Designing an antibody against RpfC

An arginine stands out at this site on the sensory/regulatory protein RpfC from Planctomycetaceae. It follows two prolines in a loop, putting a long, positively charged side chain near the hydrophobic residues of neighboring helices.

The target sequence is: MNLAKESMSDASPQLLVADDDCAFRETVLEFLEPHFQTIAVDCAEHAIEVVSTTSIDVVLFDMHMHVMTGLDAIRWLREHQSRLPCILMTSDLSQELEAEAYGLETFSVLRKPPRAQHLIDTIHCALEL

The starting antibody Fv is: VH: QITLKESGPTLVKPTQTLTLTCTFSGFSLSTSKIDVSWIRQPPGKALEWLASIYFDNEKDNNPSLKSRLTVTKDTSKNQVVLTMTNMDPVDTATYYCAREEQGEVLGYTLAVWGQGTLVTVSS VL: DIQMTQSPSSLSTSVGDRVTITCRASQGVFSFLAWYQQKPGKAPKLLIYAASKLHSGVASRFSGSGSGTDFTFTISSLQPEDVATYFCQQDFSVPLTFGQGTKLEIK

All structures and effects on binding here come from computation, and none has been measured. Antibody residues are marked heavy or light and numbered sequentially along each chain, while unmarked residues belong to the target. Each candidate is built from the best design so far and compared with it.

Problem. Light Ser93, in CDR-L3, rests against the target's Gln117 and hydrogen bonds to it. What does the mutation S93D do?

Solution. It is expected to hurt, so serine stays. The candidate has no reliable modelled pose, but a charged carboxylate may be a poor substitute for a small hydroxyl that can donate a hydrogen bond.

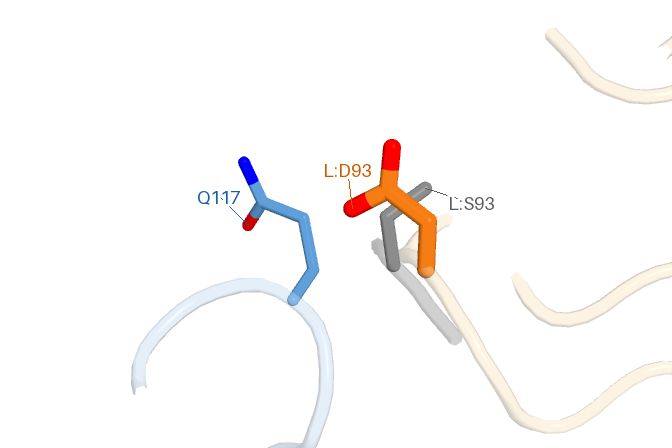
Light S93D is shown by Gln117, with the old side chain gray, the new one orange and the target's residues blue. Only one of the repeated predictions is pictured each time, with dashes for its possible hydrogen bonds; the text counts only contacts that most of the models share.

Problem. Light Leu96, also in CDR-L3, makes no consistent contact with the target. How does L96F fare?

Solution. This mutation is also expected to hurt and is dropped. With no dependable pose, contacts cannot explain why, though the ring might crowd neighboring antibody loops.

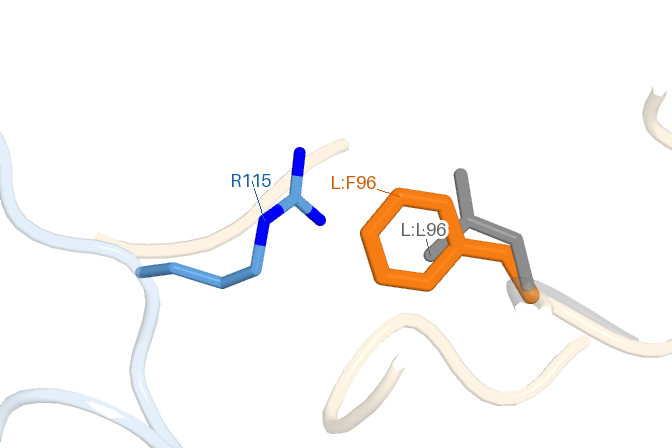
Light L96F is laid onto the earlier design's pose near target Arg115.

Problem. Heavy Lys33, in CDR-H1, forms a salt bridge with Asp92 and a hydrogen bond to the backbone of Ser91. What follows from K33N?

Solution. Asparagine is expected to hurt, and lysine remains. The candidate's placement is uncertain, but a shorter, neutral side chain cannot form the salt bridge, which probably matters.

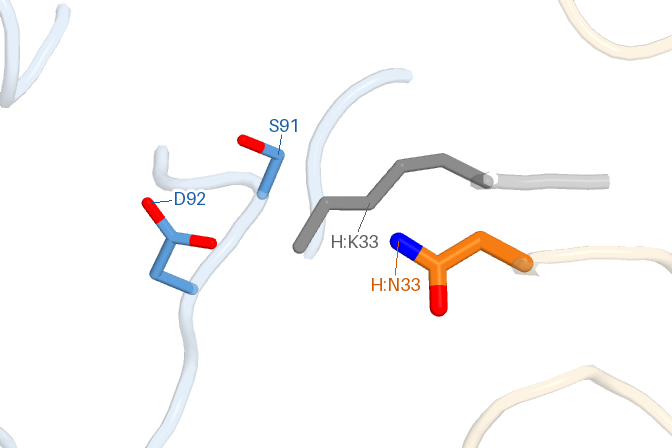
Heavy K33N appears with target Ser91 and Asp92.

Problem. Light Phe92, in CDR-L3, lies against Ala116 and Gln117, and its backbone hydrogen bonds to that of Gln117. What happens with F92Y?

Solution. Little change is expected, so phenylalanine is kept. Tyrosine touches the same residues and adds Phe31 but lacks the backbone bond, and these differences may cancel.

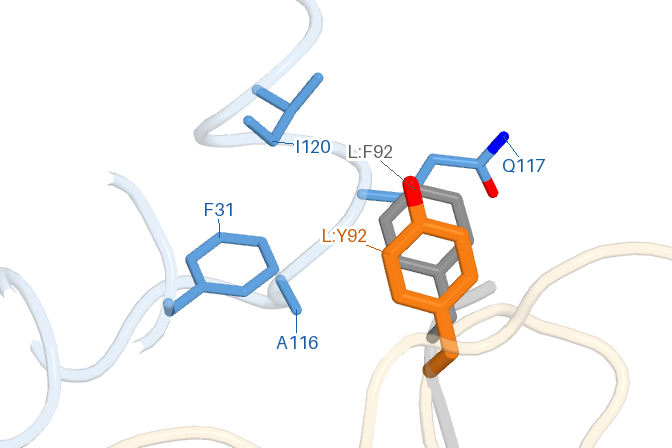
Light F92Y is drawn among target Phe31, Ala116, Gln117 and Ile120.

Problem. Light Val94, in CDR-L3, only grazes Arg115 and Gln117. What is the effect of V94Q?

Solution. Glutamine is expected to hurt, leaving the starting design in place. No trustworthy pose emerges, so we can only guess that a longer polar side chain fits this spot poorly.

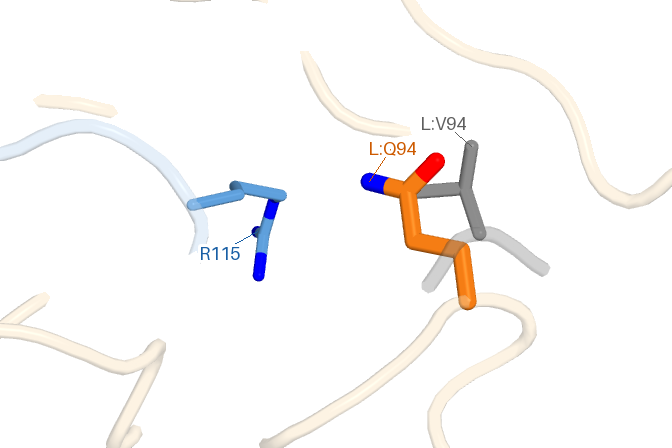
Light V94Q is shown beside target Arg115.

Problem. Heavy Leu106, in CDR-H3, sits among Thr27, Phe31, Pro114 and Leu119. What does L106F do there?

Solution. It is expected to help greatly, and this candidate becomes the best design so far. The ring contacts Phe24, Thr27, Val28, Phe31, Pro113, Pro114 and Ala116, probably filling the hydrophobic space between helices and loop more fully. Elsewhere, Arg111 trades its salt bridge with heavy Asp35 for one with heavy Glu58, and light Phe30 leaves His35 and Ile120.

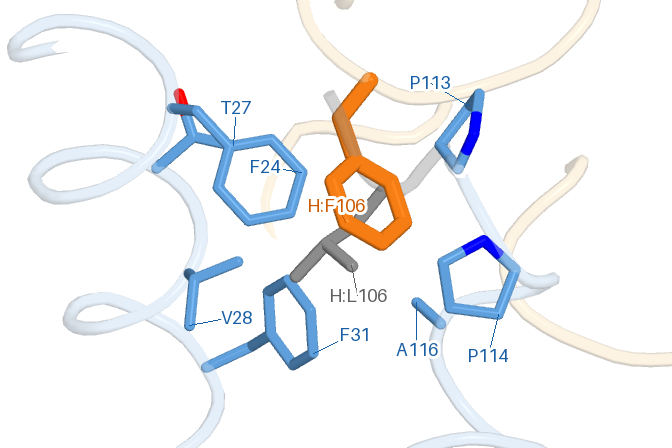
Heavy L106F appears with target residues including Phe24, Val28, Phe31 and Pro114.

Problem. Heavy Tyr54, in CDR-H2, leans on Arg111 and hydrogen bonds to Arg115. How does Y54D compare?

Solution. Aspartate is expected to hurt badly and is discarded. The candidate cannot be placed with confidence. A negative charge might seem to suit arginines, but it apparently cannot replace tyrosine's reach and broad surface.

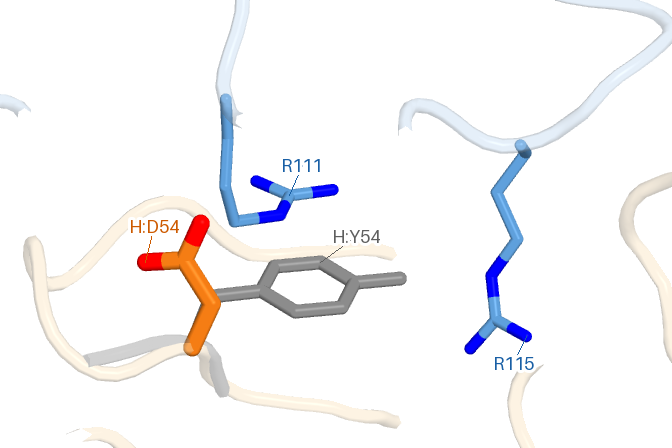
Heavy Y54D is overlaid on the earlier design's pose with target Arg111 and Arg115.

Problem. Heavy Val105, in CDR-H3, meets Ala23, Phe24 and Thr27 on a target helix. What comes of V105I?

Solution. This small addition is expected to hurt a great deal, so valine stays. Isoleucine touches only Thr27, suggesting that the extra carbon keeps it from settling against the helix.

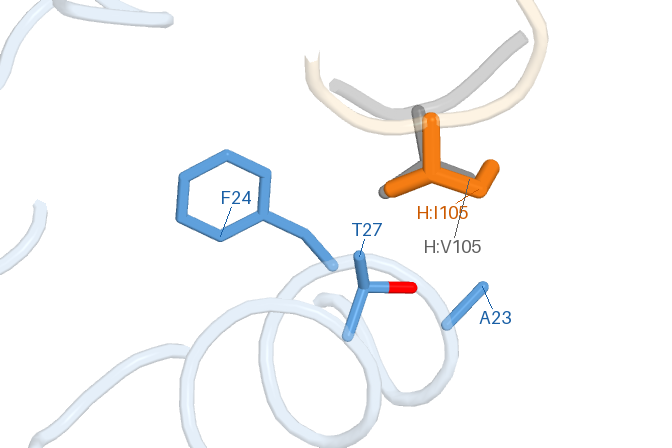
Heavy V105I is drawn with target Ala23, Phe24 and Thr27.

Problem. Heavy Gln102, in CDR-H3, rests on Pro113. What does Q102P change?

Solution. It is expected neither to help nor to hurt appreciably, and it is not adopted. Proline still touches Pro113, although heavy Lys33 loses its bond to Ser91. The glutamine amide therefore seems dispensable.

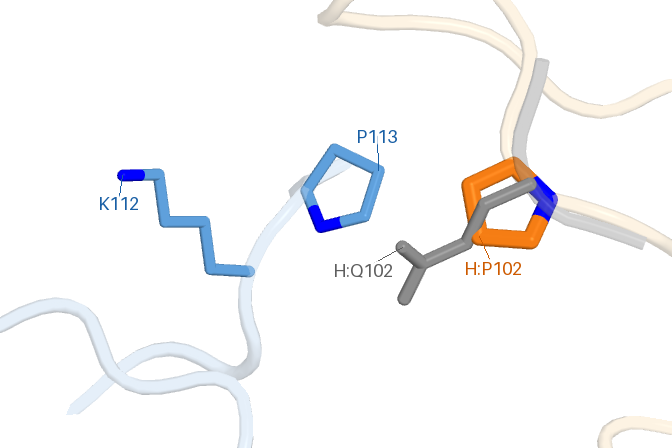
Heavy Q102P is shown near target Lys112 and Pro113.

Problem. Heavy Glu100, in CDR-H3, forms a salt bridge with Arg115. What is the result of E100K?

Solution. Reversing the charge is expected to hurt severely, and glutamate is retained. There is no reliable pose, but lysine likely turns an attraction to Arg115 into repulsion.

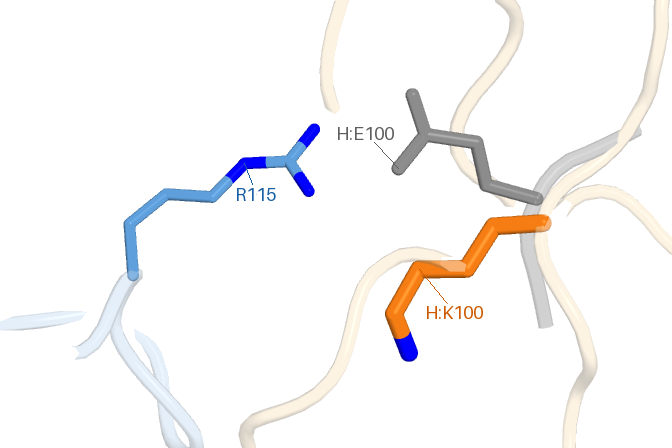
Heavy E100K is placed on the earlier design's pose beside target Arg115.

Problem. Light Phe32, in CDR-L1, contacts the target's Phe31 and Ala116. How does F32V fare?

Solution. Valine is expected to help and is carried forward. It merely brushes Ala116, but heavy Phe106 now reaches Leu119, heavy Gly107 makes a backbone hydrogen bond with Pro114, and heavy Asp60 pairs with Arg115. Losses include the links from heavy Lys33 to Ser91 and heavy Glu58 to Arg111. Removing bulk may let the neighboring loops seat better.

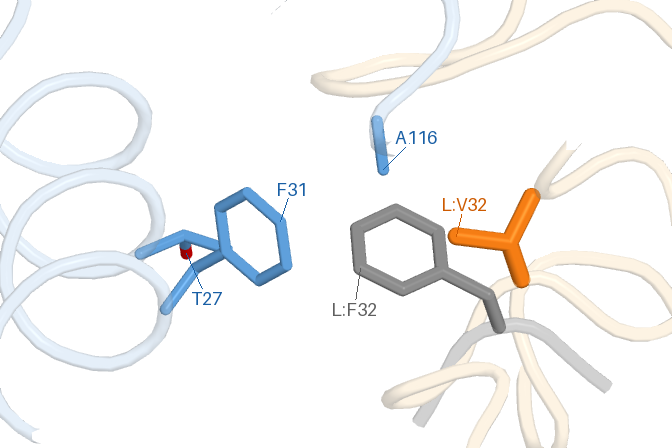
Light F32V appears with target Thr27, Phe31 and Ala116.

Problem. Light Phe30, in CDR-L1, now lies along the target's Thr27, Glu30 and Phe31. What does F30Y do?

Solution. The added hydroxyl is expected to hurt greatly, so phenylalanine stays. Tyrosine keeps Phe31 but shifts to His35 and Ile120, while heavy Gly107 loses its backbone bond and heavy Gln102 leaves Pro113. Perhaps the polar tip cannot fit where the plain ring sits, and the displacement spreads.

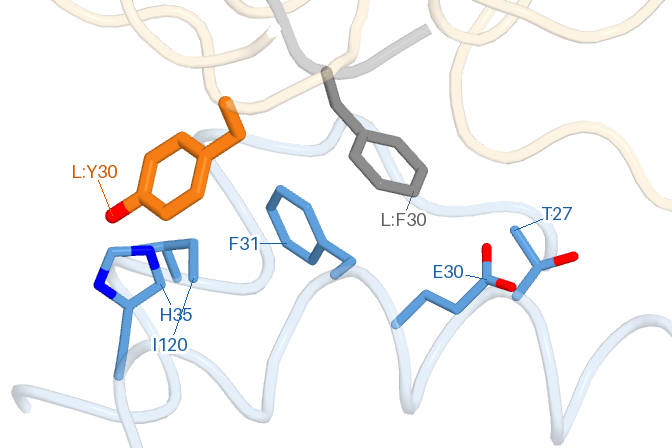
Light F30Y is drawn with target Thr27, Glu30, Phe31, His35 and Ile120.

Problem. Heavy Phe106 now touches Val28, Phe31, Pro114, Ala116 and Leu119. With light Val32 present, what happens when F106L restores the starting residue?

Solution. Going back is expected to hurt sharply, and the ring is kept. Leucine reaches only Phe31 and Pro114, and heavy Asp60 loses its salt bridge. Both directions of this swap suggest that the hydrophobic patch suits the larger aromatic side chain.

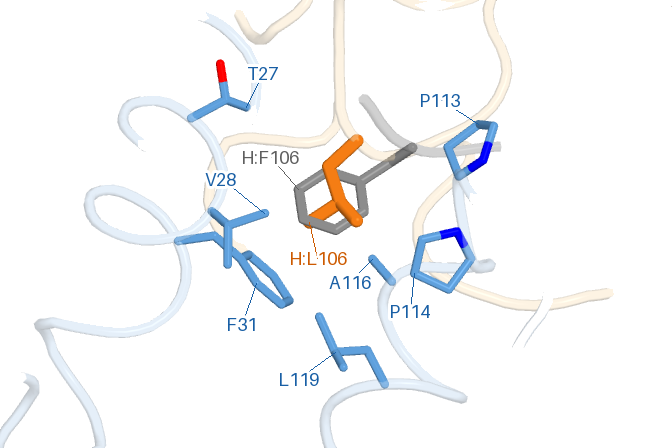
Heavy F106L is shown among target residues including Val28, Phe31, Pro114 and Leu119.

Problem. Heavy Tyr54 still lies against Arg111 and hydrogen bonds to Arg115. What about Y54I?

Solution. Isoleucine is expected to hurt and is set aside. It maintains contact with Arg111 but cannot bond to Arg115, and heavy Asp35 replaces heavy Asp56 as the salt bridge partner of Arg111. Taken with Y54D, this suggests that bulk supplies part of tyrosine's value, with its ring and hydroxyl supplying more.

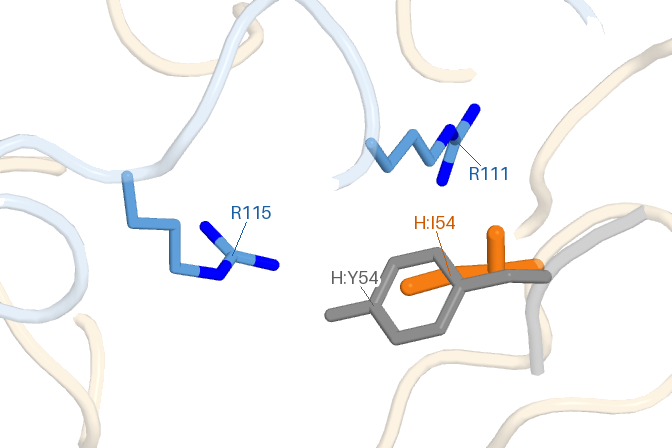
Heavy Y54I appears beside target Arg111 and Arg115.

Problem. Light Asp91, in CDR-L3, presses against Arg115 and forms a salt bridge with it. How does D91L compare?

Solution. The mutation is expected to hurt badly, so aspartate remains. Leucine finds no lasting target contact, and the salt bridges from heavy Asp56 and heavy Asp60 also vanish. Since the two side chains are similar in shape, the missing charge is the likely cause.

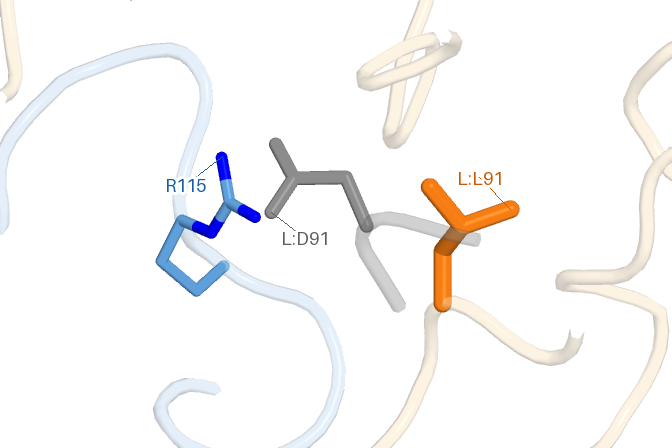
Light D91L is drawn next to target Arg115.

Problem. Heavy Phe55, in CDR-H2, rests against Leu93 and Arg111. What follows from F55Y?

Solution. Tyrosine is expected to help, making this candidate the best design so far. It preserves both contacts and adds hydrogen bonds to the backbone of Ser91 and Leu93. The hydroxyl probably pays off because this target loop offers polar partners within reach of the ring.

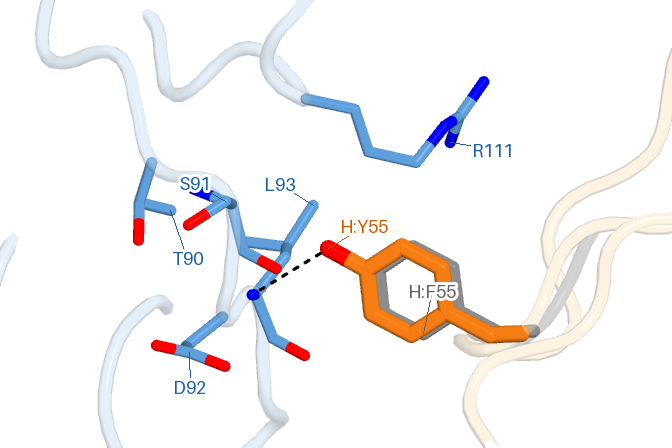
Heavy F55Y is shown with target Thr90, Ser91, Asp92, Leu93 and Arg111.

Problem. Heavy Tyr108, in CDR-H3, lies on Pro113 and hydrogen bonds to its backbone. What does Y108F do?

Solution. Removing the hydroxyl is expected to hurt greatly, and tyrosine stays. The ring moves to Arg115, heavy Gln102 leaves Pro113, and heavy Tyr55 exchanges its backbone partners for Lys112. The hydroxyl may thus anchor CDR-H3 and help align CDR-H2 as well.

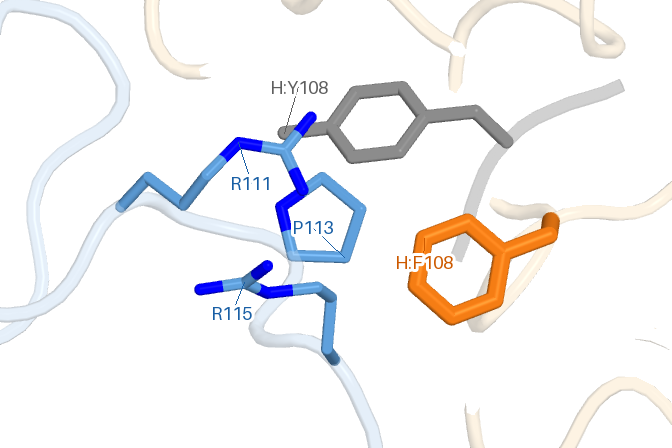
Heavy Y108F appears with target Arg111, Pro113 and Arg115.

The best design overall carries heavy F55Y/L106F and light F32V. It is predicted to bind far better than the starting antibody, and its interface is modelled with confidence.

Its sequence is: VH: QITLKESGPTLVKPTQTLTLTCTFSGFSLSTSKIDVSWIRQPPGKALEWLASIYYDNEKDNNPSLKSRLTVTKDTSKNQVVLTMTNMDPVDTATYYCAREEQGEVFGYTLAVWGQGTLVTVSS VL: DIQMTQSPSSLSTSVGDRVTITCRASQGVFSVLAWYQQKPGKAPKLLIYAASKLHSGVASRFSGSGSGTDFTFTISSLQPEDVATYFCQQDFSVPLTFGQGTKLEIK

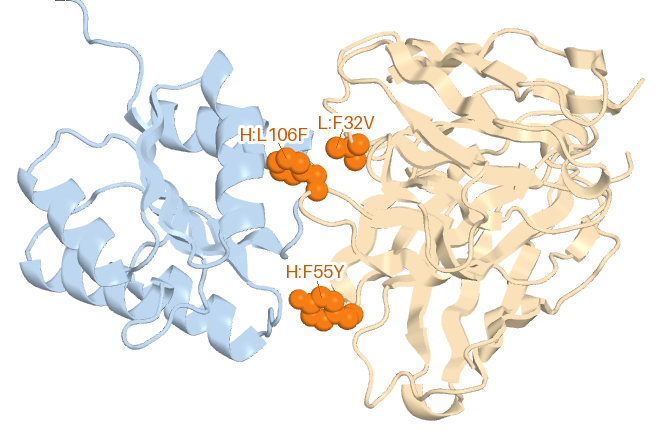
The whole final complex shows the target in pale blue and the antibody in pale orange, with side chains that differ from the start as orange spheres.

For the hydrophobic surface around the target's Phe31, the predictions favor phenylalanine at heavy 106 and light 30, with compact valines at heavy 105 and light 32. Along the target's loops they favor tyrosines whose hydroxyls have partners: heavy 54 with Arg115, heavy 55 with the backbone of Ser91 and Leu93, and heavy 108 with the backbone of Pro113.

They also favor complementary charges, with aspartate at light 91 facing Arg115 and lysine at heavy 33 facing Asp92. Glutamate is preferred to lysine at heavy 100, although its salt bridge is not among the final modelled contacts. Light 92 tolerates tyrosine and heavy 102 tolerates proline, with no predicted gain.

The predictions argue against enlarging heavy 105 or light 96, putting aspartate at light 93 or glutamine at light 94, adding a hydroxyl at light 30, and trading the ring at heavy 54 for an acid simply because arginines are near.